Target, a YabP/YqfC family sporulation protein from Pumilibacter: MSFFGEMASALGFDEARLALGYNYIVYNGEAVYIEGVKRILRIDENETAFSVAGGVLYVSGKSLNVADICGGSVTVRGEIFAVYTSKALEKQNGGEKQ

Starting design, an 87-residue minibinder: SKEEEKEEVKAIALEILKILKKERFKELNKQQKIVFASIKESRKSGNDKELQKAIDEFNKIMDKYNALAIIVVSITILLESLIELLN

Predicted starting complex, target first:
């Protein structure tokens, strides 16, 4: 194991993860825990959008709220319909002006 | 000895990272919690202009957070390289 790996493990470098990527976990269709959020782009009761590495992450649902945030980790609660990224959709259609 | 030098460098590196984590990330977390409370309040009031202002403020804090994370990673990589030179 590299010294960097030893240091990250010992100190809990969740902040370093922010620089490298993102992940998310959906709990019971009622909460999404997201790691690696760089920016909040939109907060709405039917959709929340976040800037992450490589694009935009959307959470679609009903009665959505951003219940908590710590560093780059965000919890969205509500009735969760879907979590998806913009990248595949933009590549497929290229937006309205393509 | 070389082993003692390696342990000293590792200890110094860990101390530097602890200071950065405690002083810089902790302060940014405090700031982001304050602005996040403003986001929640603006959303309750239904004031879209105030909500956008709070989101913009939050994103400025997140930009600093991400920049500091990159600095920490860069410092750690440099320290790892220095420790390899002691081998």
């Amino acid at each position: 194991m590299s010294f960097f790996g030893e240091m990250a493990s010992a100190l809990g470098f969740d902040e370093a993860r922010l620089a490298l990527g993102y992940n998310y976990i959906v709990y019971n269709g009622e909460a999404v825990y997201i790691e690696g959020v760089k920016r909040i782009l939109r907060i709405d009761e039917n959709e929340t959008a976040f800037s992450v590495a490589g694009g935009v992450l959307y959470v679609s649902g009903k009665s959505l709220n951003v219940a908590d945030i710590c560093g780059g980790s965000v919890t969205v609660r509500g009735e969760i319909f879907a979590v998806y990224t913009s990248k595949a959709l933009e590549k497929q259609n290229g937006g309205e002006k393509q | 000895s070389k082993e003692e030098e390696k342990e000293e460098v590792k200890a110094i590196a860990l101390e530097i990272l602890k200071i950065l984590k405690k002083e810089r990330f902790k302060e940014l977390n405090k700031q982001q919690k304050i602005v996040f409370a403003s986001i929640k309040e603006s959303r309750k009031s239904g004031n879209d202009k105030e909500l956008q202002k709070a989101i913009d403020e939050f994103n400025k804090i997140m930009d600093k957070y991400n920049a500091l994370a990159i600095i920490v990673v860069s410092i750690t990589i440099l320290l790892e390289s220095l420790i390899e030179l002691l081998n």

Two binder helices covered a site with two parts. The target's largely helical N-terminal region offered Phe3, Phe4, Met7, Leu11 and Glu15. Its strands offered the hydrophobic Ile40, Ile43, Val66 and Ile69, along with backbone groups open to hydrogen bonding. All structures and changes in binding described here were computed, and none was measured at the bench.

## Variant 1: F25Y

Binder Phe25, in helix 1, lay against target Glu15. The replacement was predicted to be tolerated and was not kept. Tyrosine added a hydrogen bond to Glu15, perhaps worth little more than the bonds to water it displaced.

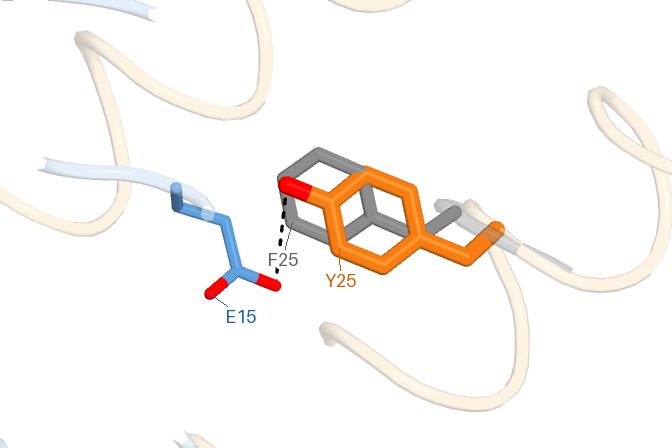
F25Y beside target Glu15, with the old side chain gray, the new one orange and the target blue. Only one of the repeated predictions is pictured each time, with dashes for its possible hydrogen bonds; the text goes by what most predictions agree on, which may be fewer bonds.

## Variant 2: L79A

Binder Leu79, in helix 2, had no consistent target contact. The variant came out ahead in the prediction and became the working design. Ala79 met target Phe4, as did binder Lys10 and Ala13, while some contacts with target Phe3 and Met7 disappeared. The smaller side chain may have let Phe4 settle between the helices.

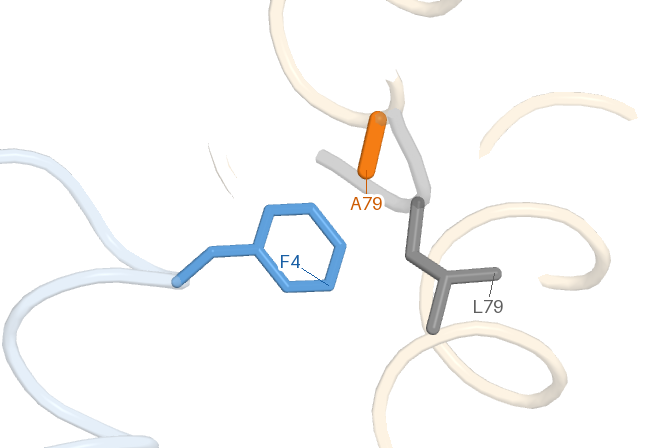
L79A with target Phe4.

## Variant 3: A79I

The binder's new Ala79 rested on target Phe4. Isoleucine scored about level, so alanine stayed. Ile79 touched target Phe3 instead, and nearby contacts also shifted from Phe4 toward Phe3. This hydrophobic patch apparently allowed more than one arrangement, so small size alone did not explain alanine's gain.

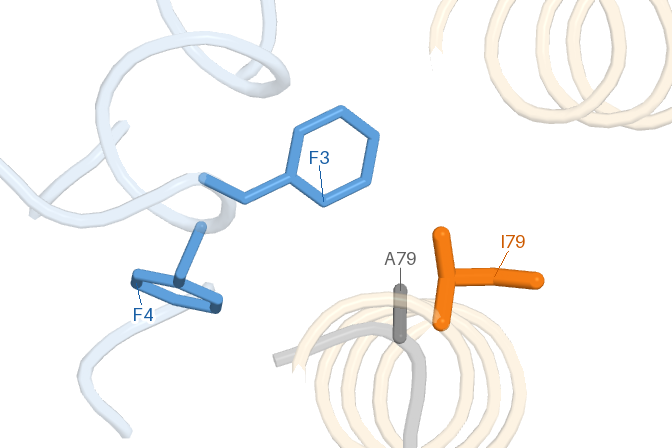
A79I with target Phe3 and Phe4.

## Variant 4: K21A, N59Q, M62D, A69R

Binder Lys21 and Asn59 hydrogen-bonded to the target backbone at Leu11 and Ile40, respectively, while Met62 touched target Lys38 and Ala69 touched target Ala16. The predicted effect was strongly negative, and the set was dropped. No reliable complex emerged. Lost backbone bonds or new charges at packed positions could have been responsible.

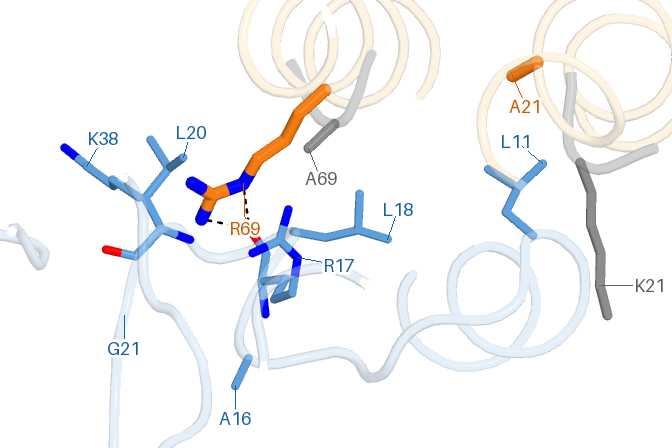
A69R and K21A with target Leu11, Ala16 and nearby residues.

## Variant 5: F36L

Binder Phe36, in helix 1, lay across the target strand from Val66 to Ile69. Leucine left the prediction essentially unchanged and was not adopted. It covered the same residues, suggesting that hydrophobic bulk mattered more here than an aromatic ring.

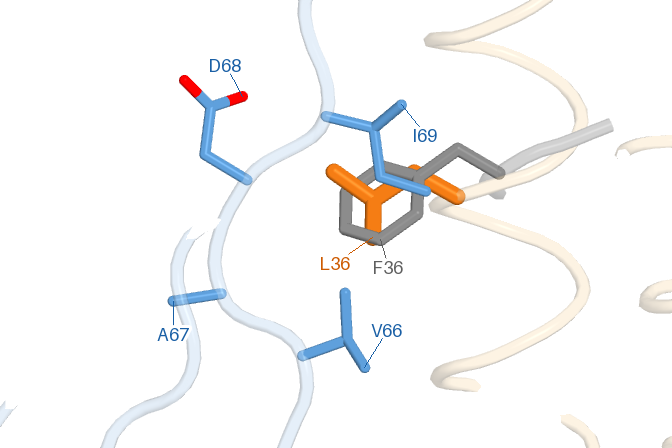
F36L with target Val66 through Ile69.

## Variant 6: M62F, N66Y

In helix 2, binder Met62 leaned on target Lys38, and Asn66 grazed target Ala19 and Lys38. The pair was predicted to be severely damaging and was discarded. The binder could not be placed with confidence. One or both rings, a helical turn apart, may have crowded the interface.

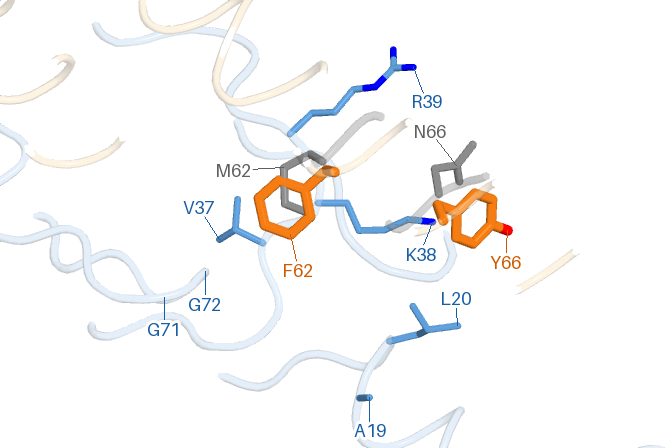
M62F and N66Y with target Ala19, Lys38 and their neighbours.

## Variant 7: K18Y, R43F, F58M, E80Q

Binder Lys18 touched target Leu11, and Phe58 touched target Ile40 and Ile69. Binder Arg43 met target Ile43 and hydrogen-bonded to the Leu64 backbone, while binder Glu80 met target Phe4 and bonded to Ser2. This variant was predicted to bind more tightly and became the working design.

Phe43 gave up the backbone bond but spread over target Ile43, Asp44, Glu45 and Asn65. Tyr18 only brushed target Leu11, Met58 kept target Ile69, and Gln80 kept target Phe4. Binder Met62 now reached target Val37 and Ile40. Broader packing on the strands was a plausible cause, though no single replacement could be credited.

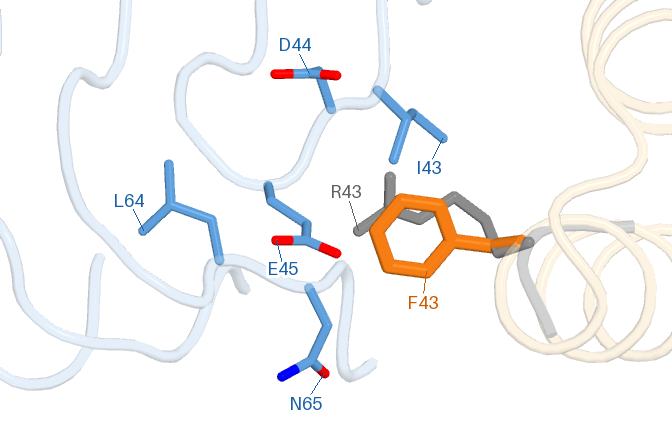
R43F with target Ile43, Asp44, Glu45, Leu64 and Asn65.

## Variant 8: A69M, T76I

In helix 2, binder Ala69 touched target Glu15, and Thr76 touched target Phe4. The pair was predicted to be advantageous and was carried forward. Met69 spanned target Glu15 and Ala16, whereas Ile76 had no lasting contact. Methionine's longer reach may have helped, but an indirect contribution from isoleucine remained possible.

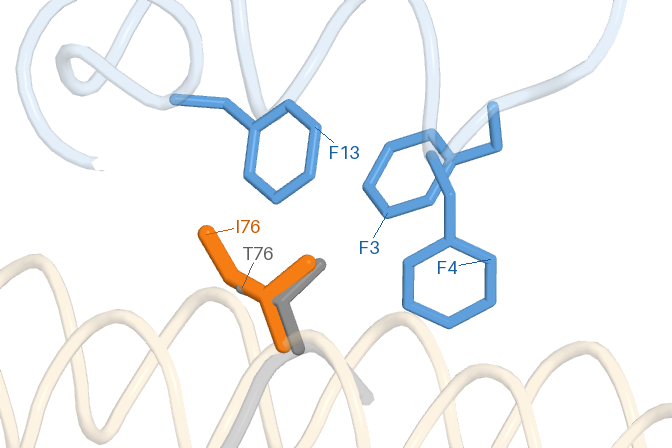
T76I with target Phe3, Phe4 and Phe13.

## Variant 9: M62F

Binder Met62 sat against target Val37 and Ile40. Phenylalanine was predicted to be tolerated, and methionine was retained. The ring also reached target Lys38, Ile69 and Gly72, but binder Asn66 lost its bond to the target Lys38 backbone, possibly offsetting the gain. This pointed to N66Y, or the pairing, as the trouble in variant 6, although the working design had since changed.

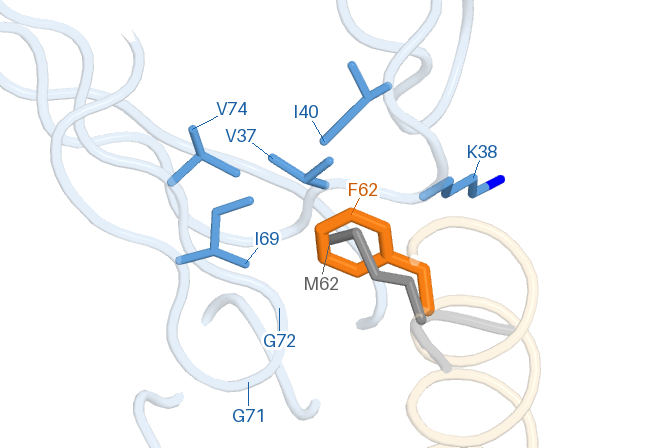
M62F amid target Val37, Lys38, Ile40, Ile69 and Gly72.

## Variant 10: I71K, V73A

Binder Ile71 had no regular target partner, and Val73 touched target Ala16. The variant scored about the same as the working design and was set aside. Lys71 stayed off the interface, which probably made its charge harmless, and Ala73 found target Phe4.

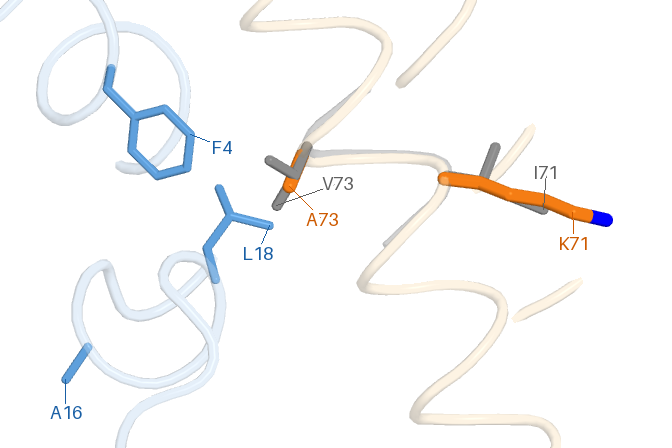
V73A and I71K with target Phe4, Ala16 and Leu18.

## Variant 11: L17R, F43R, V73W, Q80V

Binder Leu17 touched target Leu11, Phe43 covered target Ile43 to Glu45 and Asn65, and binder Val73 met target Ala16. Binder Gln80 by now had no stable contact. The variant was predicted to bind more weakly and was dropped.

The binder shifted on the target. Arg17 lost target Leu11, Arg43 recovered its original contacts, Trp73 met target Phe13, and Val80 stayed unengaged. Trading hydrophobic contacts for arginines likely carried a cost, though tryptophan's bulk could also have moved the binder.

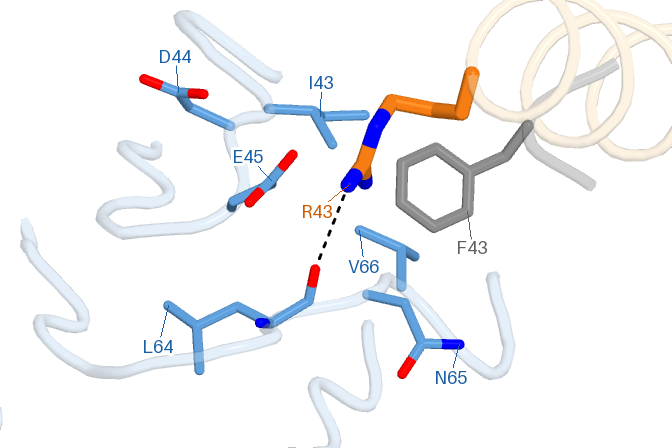
F43R with target Ile43 to Glu45 and Leu64 to Val66.

## Variant 12: I83M

Binder Ile83, near the end of helix 2, no longer touched the target consistently. The predicted effect was neutral, so isoleucine stayed. Met83 reached target Phe3, a contact perhaps too peripheral to matter.

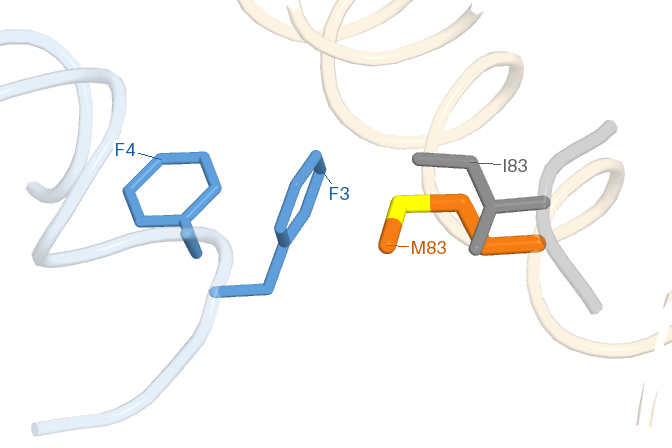
I83M with target Phe3 and Phe4.

## Variant 13: A13W, N59S, M69H, V73F

Binder Ala13 skimmed target Met7, and Asn59 lay on target Arg39 and Ile40, bonding to the latter's backbone. Binder Met69 and Val73 shared target Ala16, with Met69 also on target Glu15. The set came out behind in the prediction and was not kept.

Trp13 added little contact, and Ser59 preserved the backbone bond but lost the packing against target Ile40. His69 moved to target Phe13, and Phe73 to target Phe4, Phe13 and Leu18. These contacts apparently did not repay those lost, but the replacements' effects could not be separated.

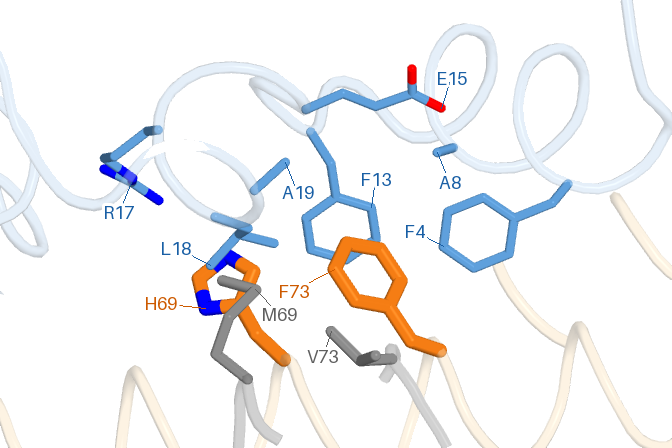
V73F and M69H with target Phe4, Phe13, Glu15 and Leu18.

## Variant 14: N59F, M69Q

Binder Asn59 held the target Ile40 backbone, and Met69 covered target Glu15 and Ala16. The variant scored far below the working design and was discarded. It gave no trustworthy binding arrangement. A phenylalanine side chain cannot make asparagine's hydrogen bond, a likely cost, although M69Q may have contributed.

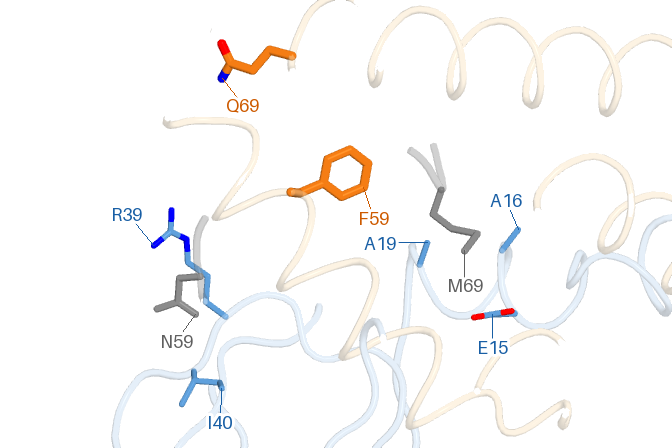
M69Q and N59F, overlaid on the earlier design's pose, with target Glu15, Ala16, Arg39 and Ile40.

## Variant 15: Q32Y, F36L, N59W, I83V

Binder Gln32 and Asn59 bonded to the target backbone at Gly71 and Ile40. Binder Phe36 covered target Val66 to Ile69, and binder Ile83 was unengaged. The set was predicted to bind far more weakly and was rejected. No convincing complex formed. Since F36L alone had been tolerated earlier, suspicion fell on the large rings replacing the hydrogen-bonding amides.

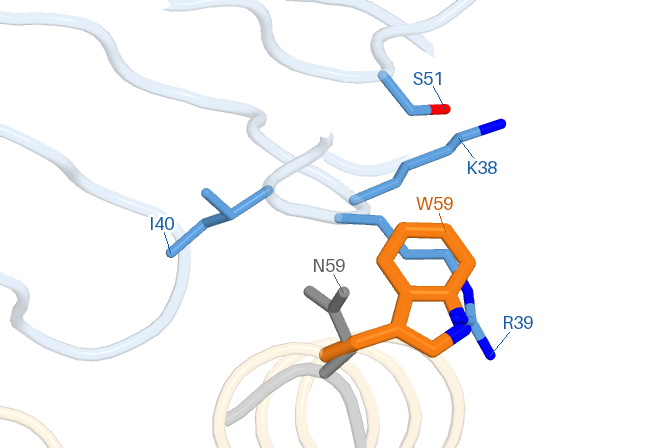
N59W, overlaid on the earlier design's pose, with target Lys38, Arg39, Ile40 and Ser51.

## Variant 16: F36M

Binder Phe36 still spanned target Val66 to Ile69. Methionine came out level in the prediction and was not adopted. It lost target Ala67, but binder Lys40 picked up that residue and bonded to its backbone, possibly compensating.

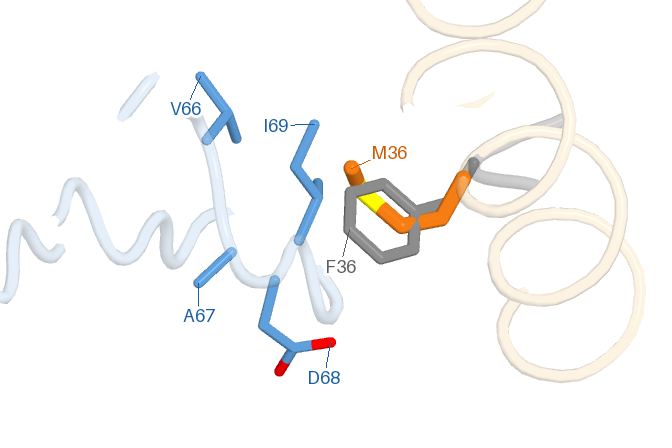
F36M with target Val66 through Ile69.

## Variant 17: K40Q

Binder Lys40, in helix 1, made only glancing contact with target Val66. The replacement was predicted to be tolerated, and the working design stood. Gln40 merely brushed target Val66 and Ala67, so neither side chain seemed to contribute much.

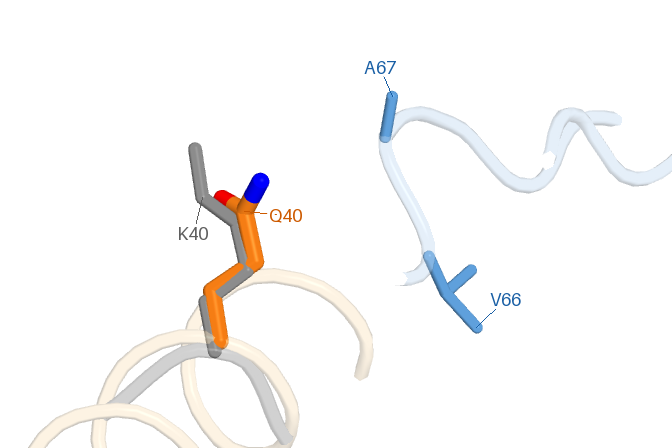
K40Q with target Val66 and Ala67.

## Variant 18: A13S, Q32L, I55A, M62N

Binder Ala13 grazed target Met7, and Gln32 bonded to the target Gly71 backbone. Binder Ile55 and Met62 flanked target Ile40, also reaching target Ile43 and Val37, respectively. The set was predicted to be highly damaging and was dropped. With no dependable pose the cause was uncertain, but the replacements removed both a hydrogen-bonding group and hydrophobic cover for the strands.

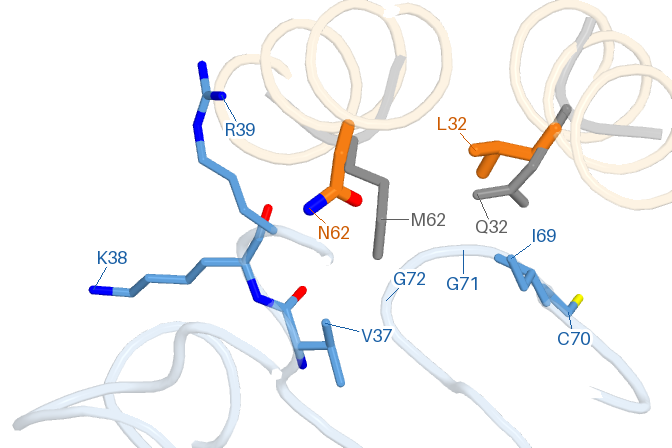
M62N and Q32L, overlaid on the earlier design's pose, with target Val37 to Arg39 and Ile69 to Gly72.

## Final design

The best design was variant 8, which carried K18Y, R43F, F58M, A69M, T76I, L79A and E80Q. It scored far above the starting design, and its interface was predicted with confidence.

Final sequence: SKEEEKEEVKAIALEILYILKKERFKELNKQQKIVFASIKESFKSGNDKELQKAIDEMNKIMDKYNALMIIVVSIIILAQSLIELLN

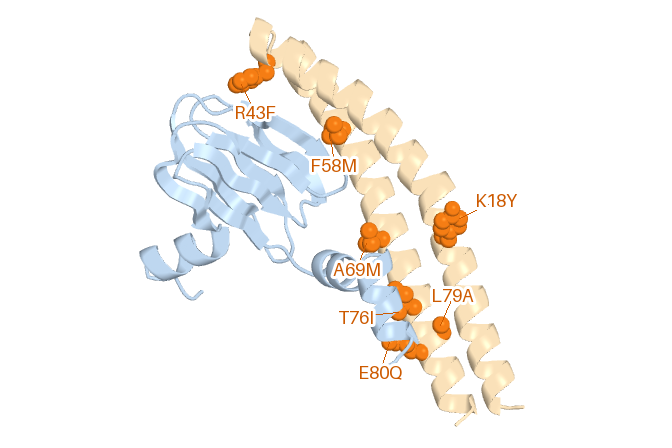
The final complex, with the target pale blue, the binder pale orange and side chains that differ from the start as orange spheres.

The predictions favored hydrophobic cover for the target's strands, supplied by binder Phe36, Phe43, Ile55, Met58 and Met62. Position 36 also accepted leucine or methionine, and position 62 phenylalanine. Beside this patch, the binder amides Gln32, Asn59 and Asn66 bonded to the target backbone, and binder Asp63 paired with target Arg39. Against the target's helical region, the favored design used nonpolar Leu14, Leu17, Met69 and Val73, with Tyr65 bonding to target Glu15. Alanine at 79 was the only gain isolated by a single replacement, while Phe43 and Met69 arrived in groups.

The predictions disfavored variants that replaced binder Gln32 or Asn59, made position 62 polar or charged, or put aromatic rings at 66 or 73, though each warning rests on combined replacements. Extra contacts at binder positions 25 and 83 brought no predicted benefit.